Q: The target is methylated-DNA--protein-cysteine methyltransferase from Candidatus Cloacimonadota.

Target sequence: MPSKTQSIYYRKDSLALRIRIAGEDVVEIEFVQPQDPQIDLGTKHPYLNQIDDYISGKSKCLELPYMLETTPFRAKVYEVTRNIPYGETLSYGEVAAKAGSPKAARAVGAAMAANPLPLIIPCHRVVGADGKLTGFGGGLNIKEMLLKLEGNR

Starting binder: MSKPLVLGRGGAMLIVMIVSEDELEEVLREYSELEDSELGIKIYVAKLPDGRYLVLPHYSNSISDEDARAILKELVEEVKRR

The two are predicted to dock like this:
């Protein structure tokens, strides 16, 4: 992790985020409880405008600068995941195949659970083969809400 | 091989690899064999003080060549400070 970081917060309805920024790069996004007493909405930051435009449905893209370090496998998985179009989904097995490891659907699930940059890397767009929702760091309610926002549900 | 660094810039996802000299030859061979790709992939390479290499396989319609080189130069300087 970079040695100097700033945390900013976003909240709308049942969704609350802590966003950690190092320099100009988003380095972590965490879903927090909307009632978390550590939420500080007093800090303004331009990245919050882009996040709000996405969550409000005004924009279909989220193009913040970011940085993460990960394994070669997870880097490929996150690349595949980022390329899933807004409103569409892939199964864990489909992501595994596209990442060059077609038998690794379980490892894709682990990568989604460990995703340090949800929304930016849209792990909510990766679903079970039957379309059922599994494994999401923000809880299944938030995953469902994001899919509904994008017109998939 | 060291953990790749994944960067988001201008809407593009860039994967920067840190490789040894032996790994570099293999990476360059793989991309040479795929050079007929219509993706327009270019490879930017910078040598680190410890003899390893930063490798950025650049997807030409994502960012400009100038920006790709600037990003790689910035990363080399960051590694030197560590």
């Amino acid at each position: 992790m970079p040695s100097k970081t700033q945390s900013i917060y976003y909240r709308k309805d049942s969704l609350a985020l802590r966003i950690r920024i190092a320099g100009e790069d988003v380095v972590e996004i965490e879903f927090v409880q909307p009632q978390d007493p550590q939420i500080d909405l007093g800090t303004k930051h331009p990245y919050l405008n882009q996040i709000d435009d996405y969550i409000s449905g005004k924009s279909k893209c989220l193009e913040l600068p970011y940085m993460l370090e990960t394994t070669p496998f997870r880097a490929k998985v996150y690349e595949v995941t980022r390329n899933i179009p807004y409103g569409e989904t892939l199964s864990y097995g489909e992501v595994a195949a596209k990442a060059g490891s077609p038998k690794a659907a379980r490892a894709v699930g682990a990568a989604m659970a460990a995703n340090p940059l949800p929304l930016i890397i849209p792990c909510h767009r990766v679903v079970g083969a039957d379309g059922k929702l599994t494994g999401f760091g923000g809880g299944l309610n938030i995953k469902e809400m994001l899919l509904k926002l994008e017109g998939n549900r | 091989m060291s953990k790749p660094l994944v960067l988001g810039r201008g809407g593009a996802m860039l994967i920067v690899m840190i490789v040894s000299e032996d790994e570099l030859e293999e990476v360059l061979r793989e991309y040479s064999e795929l050079e007929d790709s219509e993706l327009g992939i270019k490879i930017y390479v910078a040598k680190l003080p410890d003899g390893r290499y930063l490798v950025l396989p650049h997807y030409s319609n994502s960012i400009s060549d100038e920006d790709a080189r600037a990003i790689l130069k910035e990363l080399v300087e960051e590694v030197k400070r560590r």

A: All structures and binding effects here are model predictions, not experimental findings.

Q: The first round changes the binder's L to M at position 7. What happens?

A: The calculation shows no real preference, so the starting design remains the reference. Either side chain rests against target M67 from the binder's first strand, suggesting that both supply enough nonpolar surface.

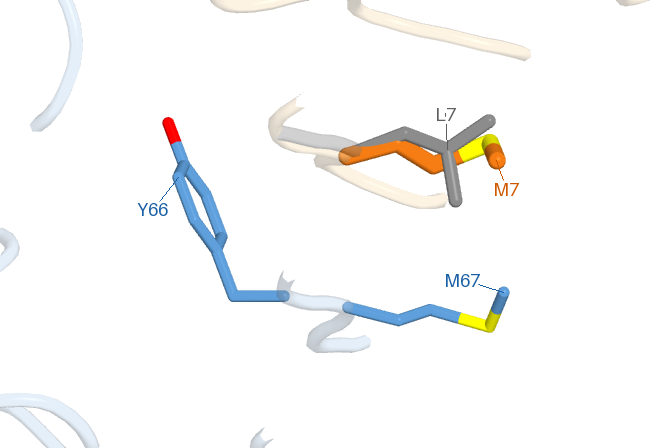
L to M at position 7 near target Y66 and M67, with the old side chain gray, the new one orange and target residues blue. These views use one predicted model apiece and draw its polar contacts as dashes; a bond that most other predictions lack is treated as absent in the text.

Q: What about L to A at position 5, R to K at 9 and G to A at 11?

A: These are expected to hurt badly, and no reliable pose emerges. In the reference, L5 touches target M67, R9 forms a salt bridge with target D25 and hydrogen-bonds to target Y66's backbone, and G11's backbone bonds to target R82. Lysine keeps the charge but lacks arginine's broad bonding group, though any of the edits could be responsible.

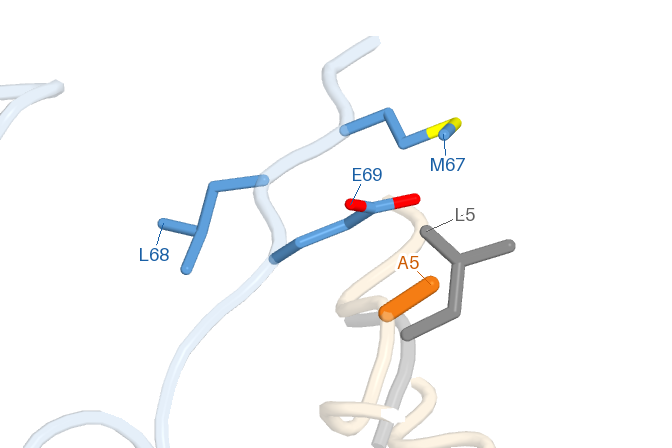
L to A at position 5, beside target M67, L68 and E69.

Q: And P to S at position 4?

A: This is predicted to stabilize the complex and becomes the reference. Serine keeps the backbone hydrogen bond to target T70 but gives up proline's packing on target T71 and P72; binder K3 and L5 also lose contacts. Those losses don't explain the gain, though a less constrained strand may pair more easily.

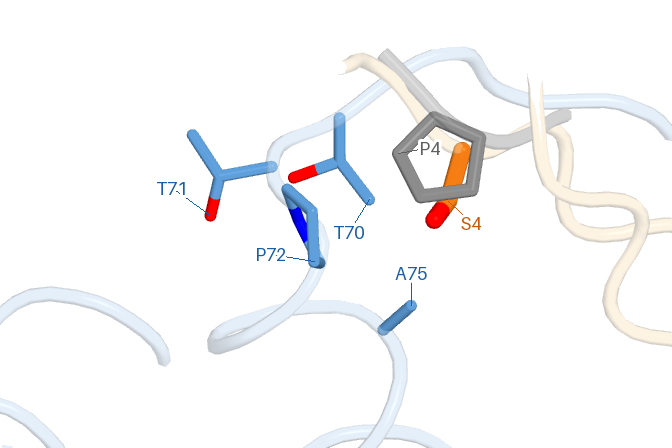
P to S at position 4, near target T70, T71 and P72.

Q: Next come L to H at position 7, R to M at 9 and M to Q at 13.

A: The calculation strongly disfavors them and cannot place the binder with confidence. R9's charge disappears, while polar groups replace L7 against target M67 and second-strand M13 against target Y66, Y78, E79 and R82. Each change is a plausible culprit.

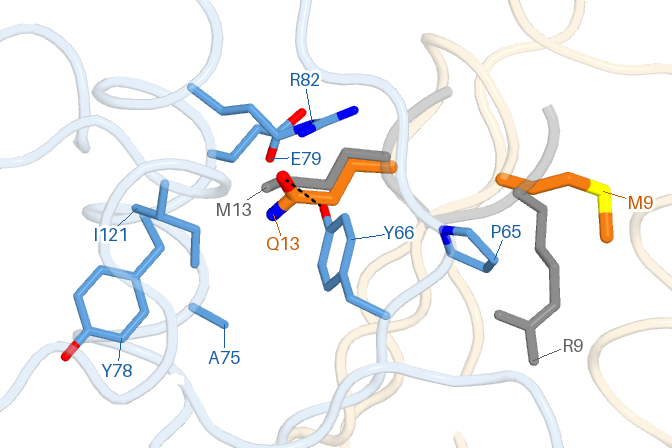
M to Q at position 13 and R to M at 9, with target Y66, Y78, E79 and R82.

Q: How does S to K at position 2 fare?

A: It is expected to make little difference and is dropped. Near the binder's N-terminus, lysine lies against target P72, which serine only grazes, but that contact apparently adds little.

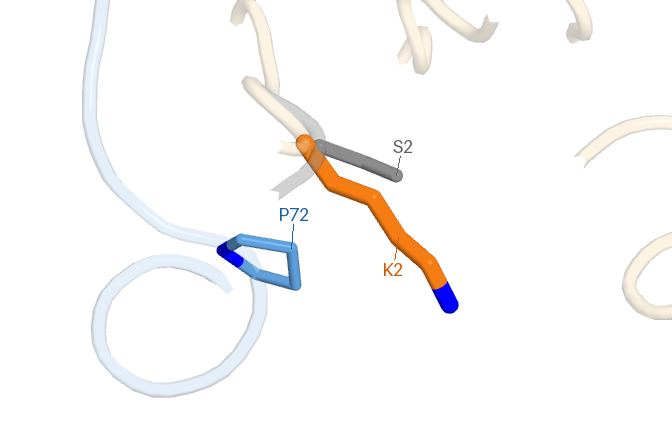
S to K at position 2, beside target P72.

Q: Take L to F at position 5, V to R at 6 and R to I at 9.

A: They are predicted to destabilize the complex severely, leaving the pose uncertain. V6 pairs with target L68's backbone and nestles against L68 and A75, a nonpolar spot that probably suits arginine poorly. However, R9's salt bridge also goes, and a bulky ring replaces L5 beside target E69, so the blame cannot be assigned.

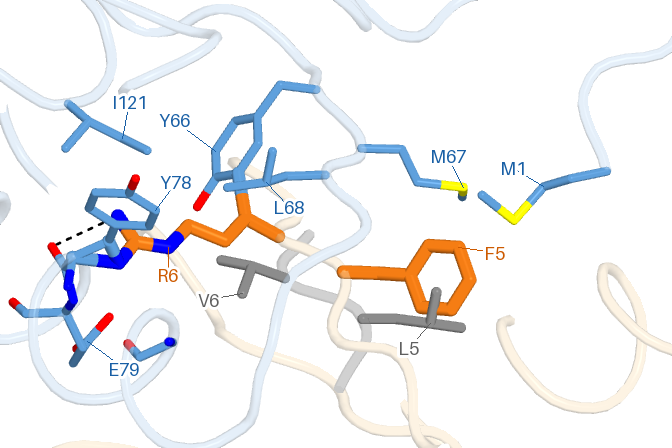
V to R at position 6 and L to F at 5, with target M67, L68 and A75.

Q: What of M to Q at position 17, E to A at 35 and Y to S at 59?

A: The calculation favors this set, making it the reference. Q17, on the second strand, just brushes target P72, while loop positions 35 and 59 make no steady target contact before or after. So small a change leaves the gain unexplained.

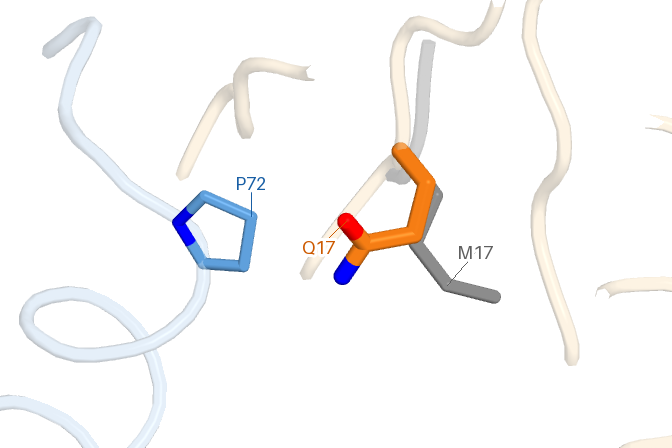
M to Q at position 17, near target P72.

Q: Then G to K at position 10, L to I at 28 and I to L at 63?

A: No appreciable effect is predicted, so the reference stands. These loop and helix residues make no lasting contact with the target either way, and small contact shifts elsewhere bring no net benefit.

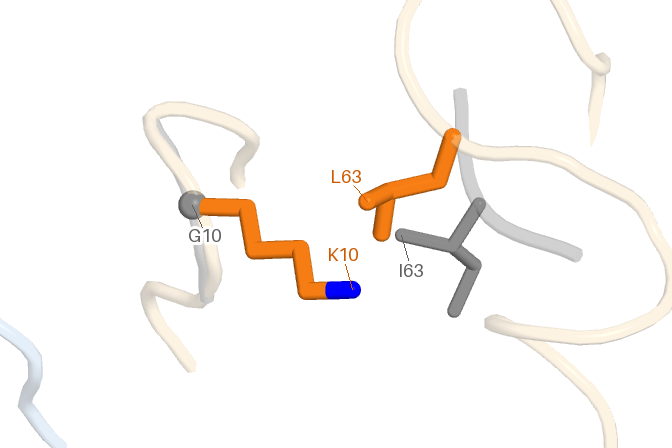
G to K at position 10 and I to L at 63, with no target residue close enough to draw.

Q: How about I to P at position 15?

A: Expect it to hurt greatly; the prediction finds no convincing pose. I15 sits against A75 and E79 on a target helix. Proline has less reach and no backbone NH, so it probably disrupts both that packing and the binder's second strand.

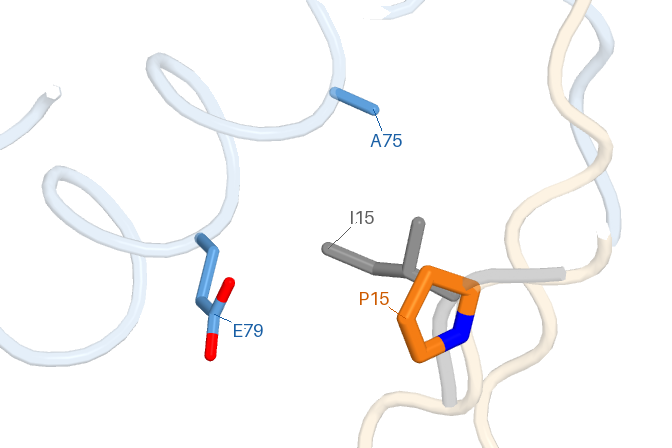
I to P at position 15, facing target A75 and E79.

Q: And S to G at position 37?

A: The calculation is indifferent, and serine stays. Neither residue holds a steady contact with the target from this loop.

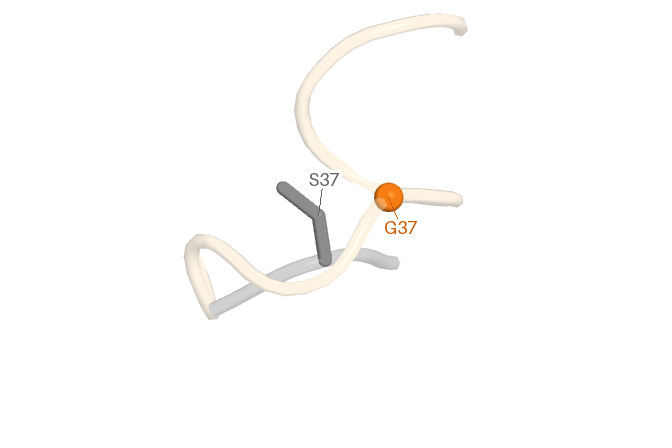
S to G at position 37, with no target residue close enough to draw.

Q: Consider S to E at position 4, I to L at 15 and Q to F at 17.

A: Together they are heavily disfavored, with no dependable pose. They put a charge where S4 pairs with target T70, reshape the side chain against target A75 and E79, and add bulk near target P72. Leucine may fit the strand less well than isoleucine, but its effect is not isolated.

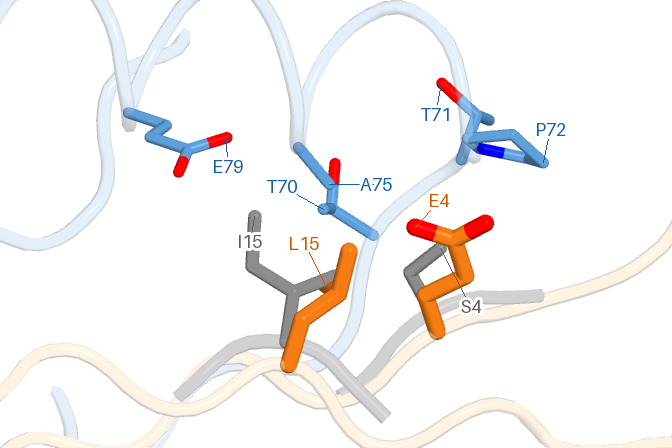
S to E at position 4 and I to L at 15, with target T70, P72, A75 and E79.

Q: What follows from L to I at position 28, L to M at 34 and P to A at 57?

A: These are expected to help and are carried forward. The pose shifts, and loop residue M34 meets target K76, E79 and A99, where leucine had no steady contact. Binder L5 returns to target M67, G11 regains its bond to target R82, and binder E74 leaves the like-charged target D25. Flexible methionine may extend the interface, although I28 and A57 could contribute without touching the target.

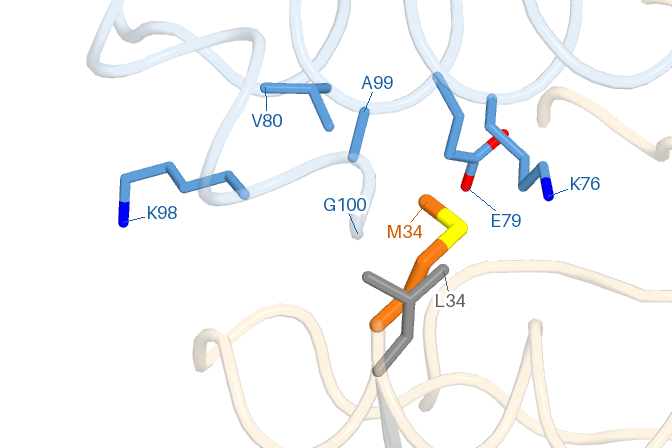
L to M at position 34 near target K76, E79 and A99, with the old binder laid onto the new pose.

Q: What does S to G at position 37 do in this reference?

A: Now it is predicted to stabilize the complex, and it is kept. Serine's faint contact with target K98 vanishes and M34 leaves target A99, but binder A35 gains packing and a backbone hydrogen bond with K98, and binder S59 bonds to target N83. Glycine's flexibility may pay only once this loop lies near the target.

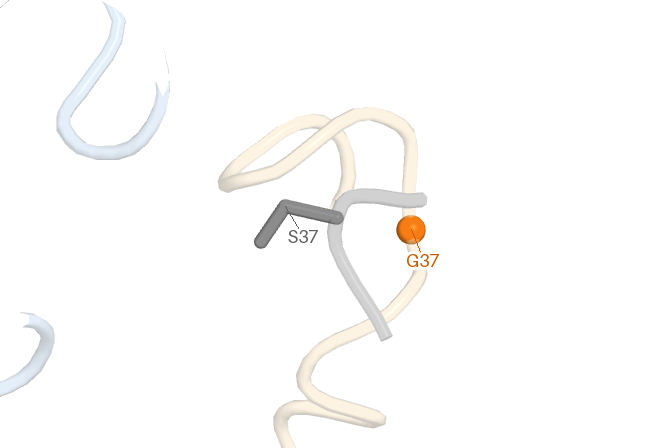
S to G at position 37, with the old binder laid onto the new pose and no target residue close enough to draw.

Q: Next are L to S at position 5, R to A at 9 and Y to N at 31.

A: A large destabilization is predicted, and the binder's placement becomes unclear. Smaller side chains replace L5 on target M67, R9 at target D25 and helix residue Y31 on target K76, probably stripping away several supports at once.

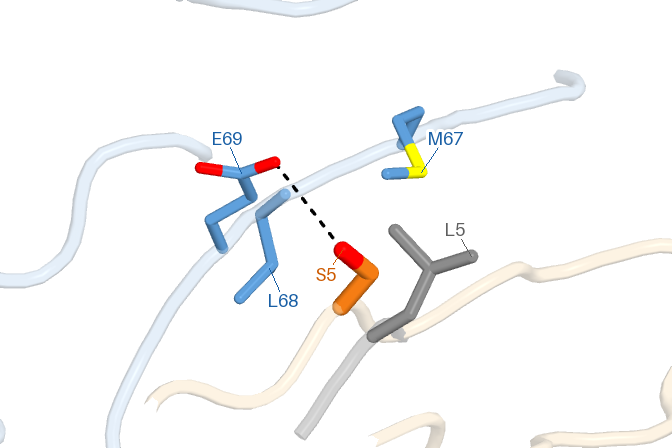
L to S at position 5, beside target M67, L68 and E69.

Q: And L to M at position 7, Y to D at 31 and H to R at 58?

A: The calculation comes down hard against them. M7 still rests on target M67, but D31 scarcely reaches target K76, and R58 loses histidine's light touch on target E79. Binder S2, G11 and M13 lose contacts too. Since M7 alone was neutral earlier, suspicion falls on the other edits, despite their seemingly complementary charges.

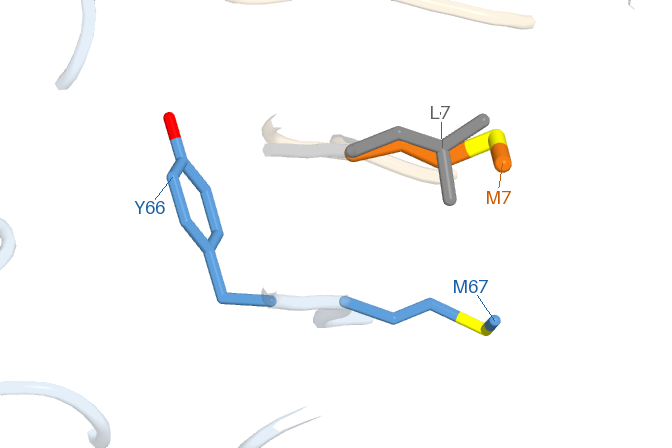
L to M at position 7, near target Y66 and M67.

Q: How does I to R at position 15 turn out?

A: It is expected to hurt substantially. Arginine keeps contact with target A75 and forms a salt bridge with target E79, yet binder S2, G11 and Y31 lose their holds on target P72, R82 and K76. A compact hydrophobic side chain seems to seat the binder better.

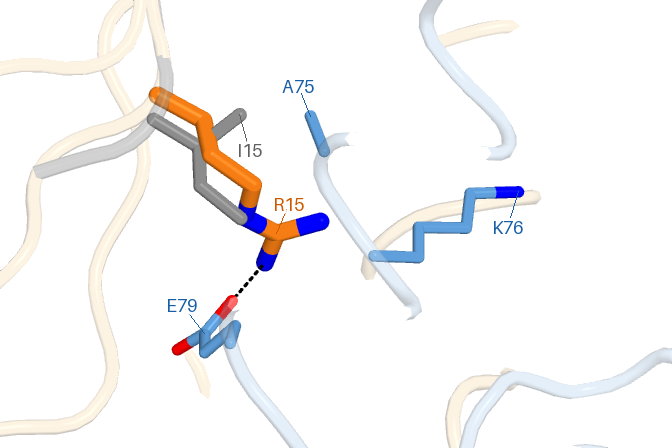
I to R at position 15, with target A75, K76 and E79.

Q: What about Q to M at position 17, S to D at 20 and A to E at 35?

A: This set is strongly disfavored. M17 loses glutamine's contact with target P72, E35 keeps the backbone bond to target K98 but not the packing, and D20 stays off the interface. Binder I15 and L39 also slip from target E79 and N83. Reversing earlier edits at 17 and 35 may matter, but neither is isolated.

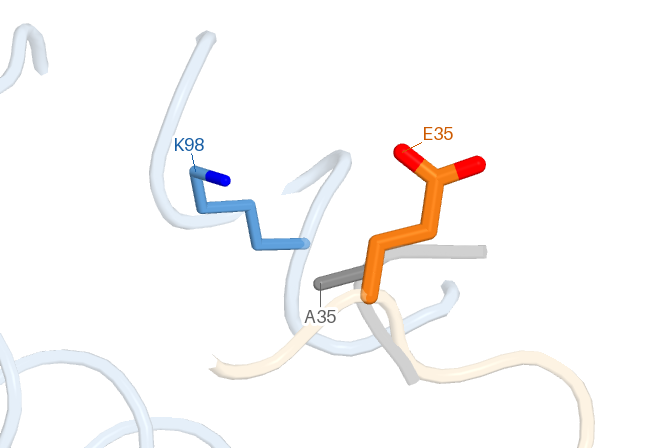
A to E at position 35, beside target K98.

Q: And S to E at position 2, L to E at 5 and R to Y at 9?

A: They are predicted to destabilize the complex sharply, without a trustworthy pose. Acidic groups replace S2 by target P72 and L5 on target M67, possibly repelling target E69, and tyrosine cannot reproduce R9's salt bridge.

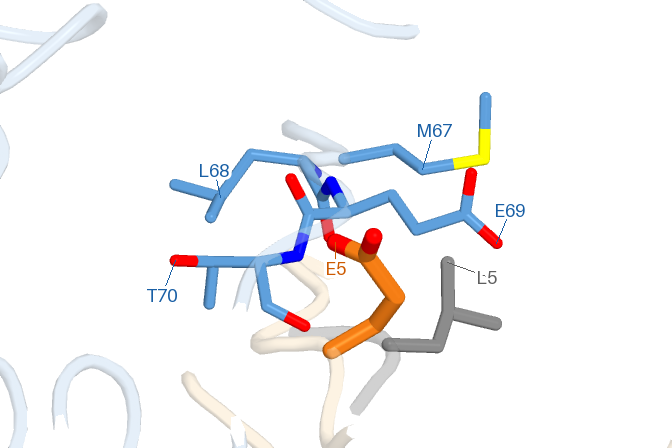
L to E at position 5 near target M67 and E69, with the variant laid onto the earlier design's pose.

Q: Which design is best overall?

A: The reference from round 13 is favored far above the start and has a confidently predicted interface. It carries S4, Q17, I28, M34, A35, G37, A57 and S59.

Final binder: MSKSLVLGRGGAMLIVQIVSEDELEEVIREYSEMADGELGIKIYVAKLPDGRYLVLAHSSNSISDEDARAILKELVEEVKRR

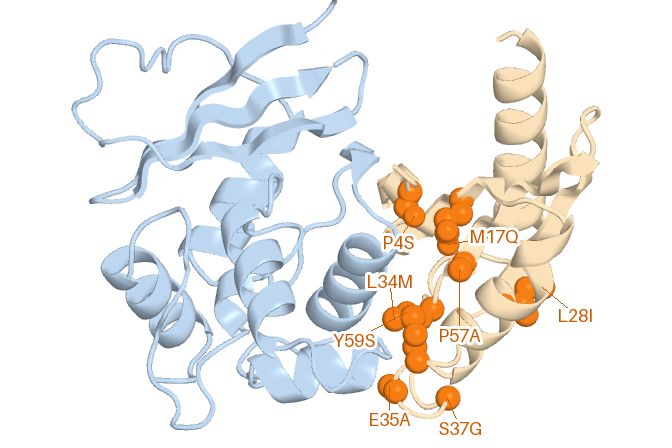
The final complex, with the target pale blue, the binder pale orange and side chains that differ from the start as orange spheres.

Q: What does this target want from a binder?

A: The predictions favor a strand whose backbone at positions 4, 6 and 8 pairs with target T70, L68 and Y66, with serine preferred to proline at 4. Hydrophobic side chains line the interface: L5 and either leucine or methionine at 7 on target M67, V6 on target L68 and A75, and M13 and I15 along the target helix. R9 supplies a positive charge for target D25; every variant replacing it fares far worse, though always alongside other edits.

At the edge, the favored design sets Y31 and M34 against target K76, and small A35 and S59 by target K98 and N83, with flexible G37 in the loop. The predictions argue against proline or arginine at 15 and, less directly, against trading hydrophobic packing for charge at 5, 6 or 31.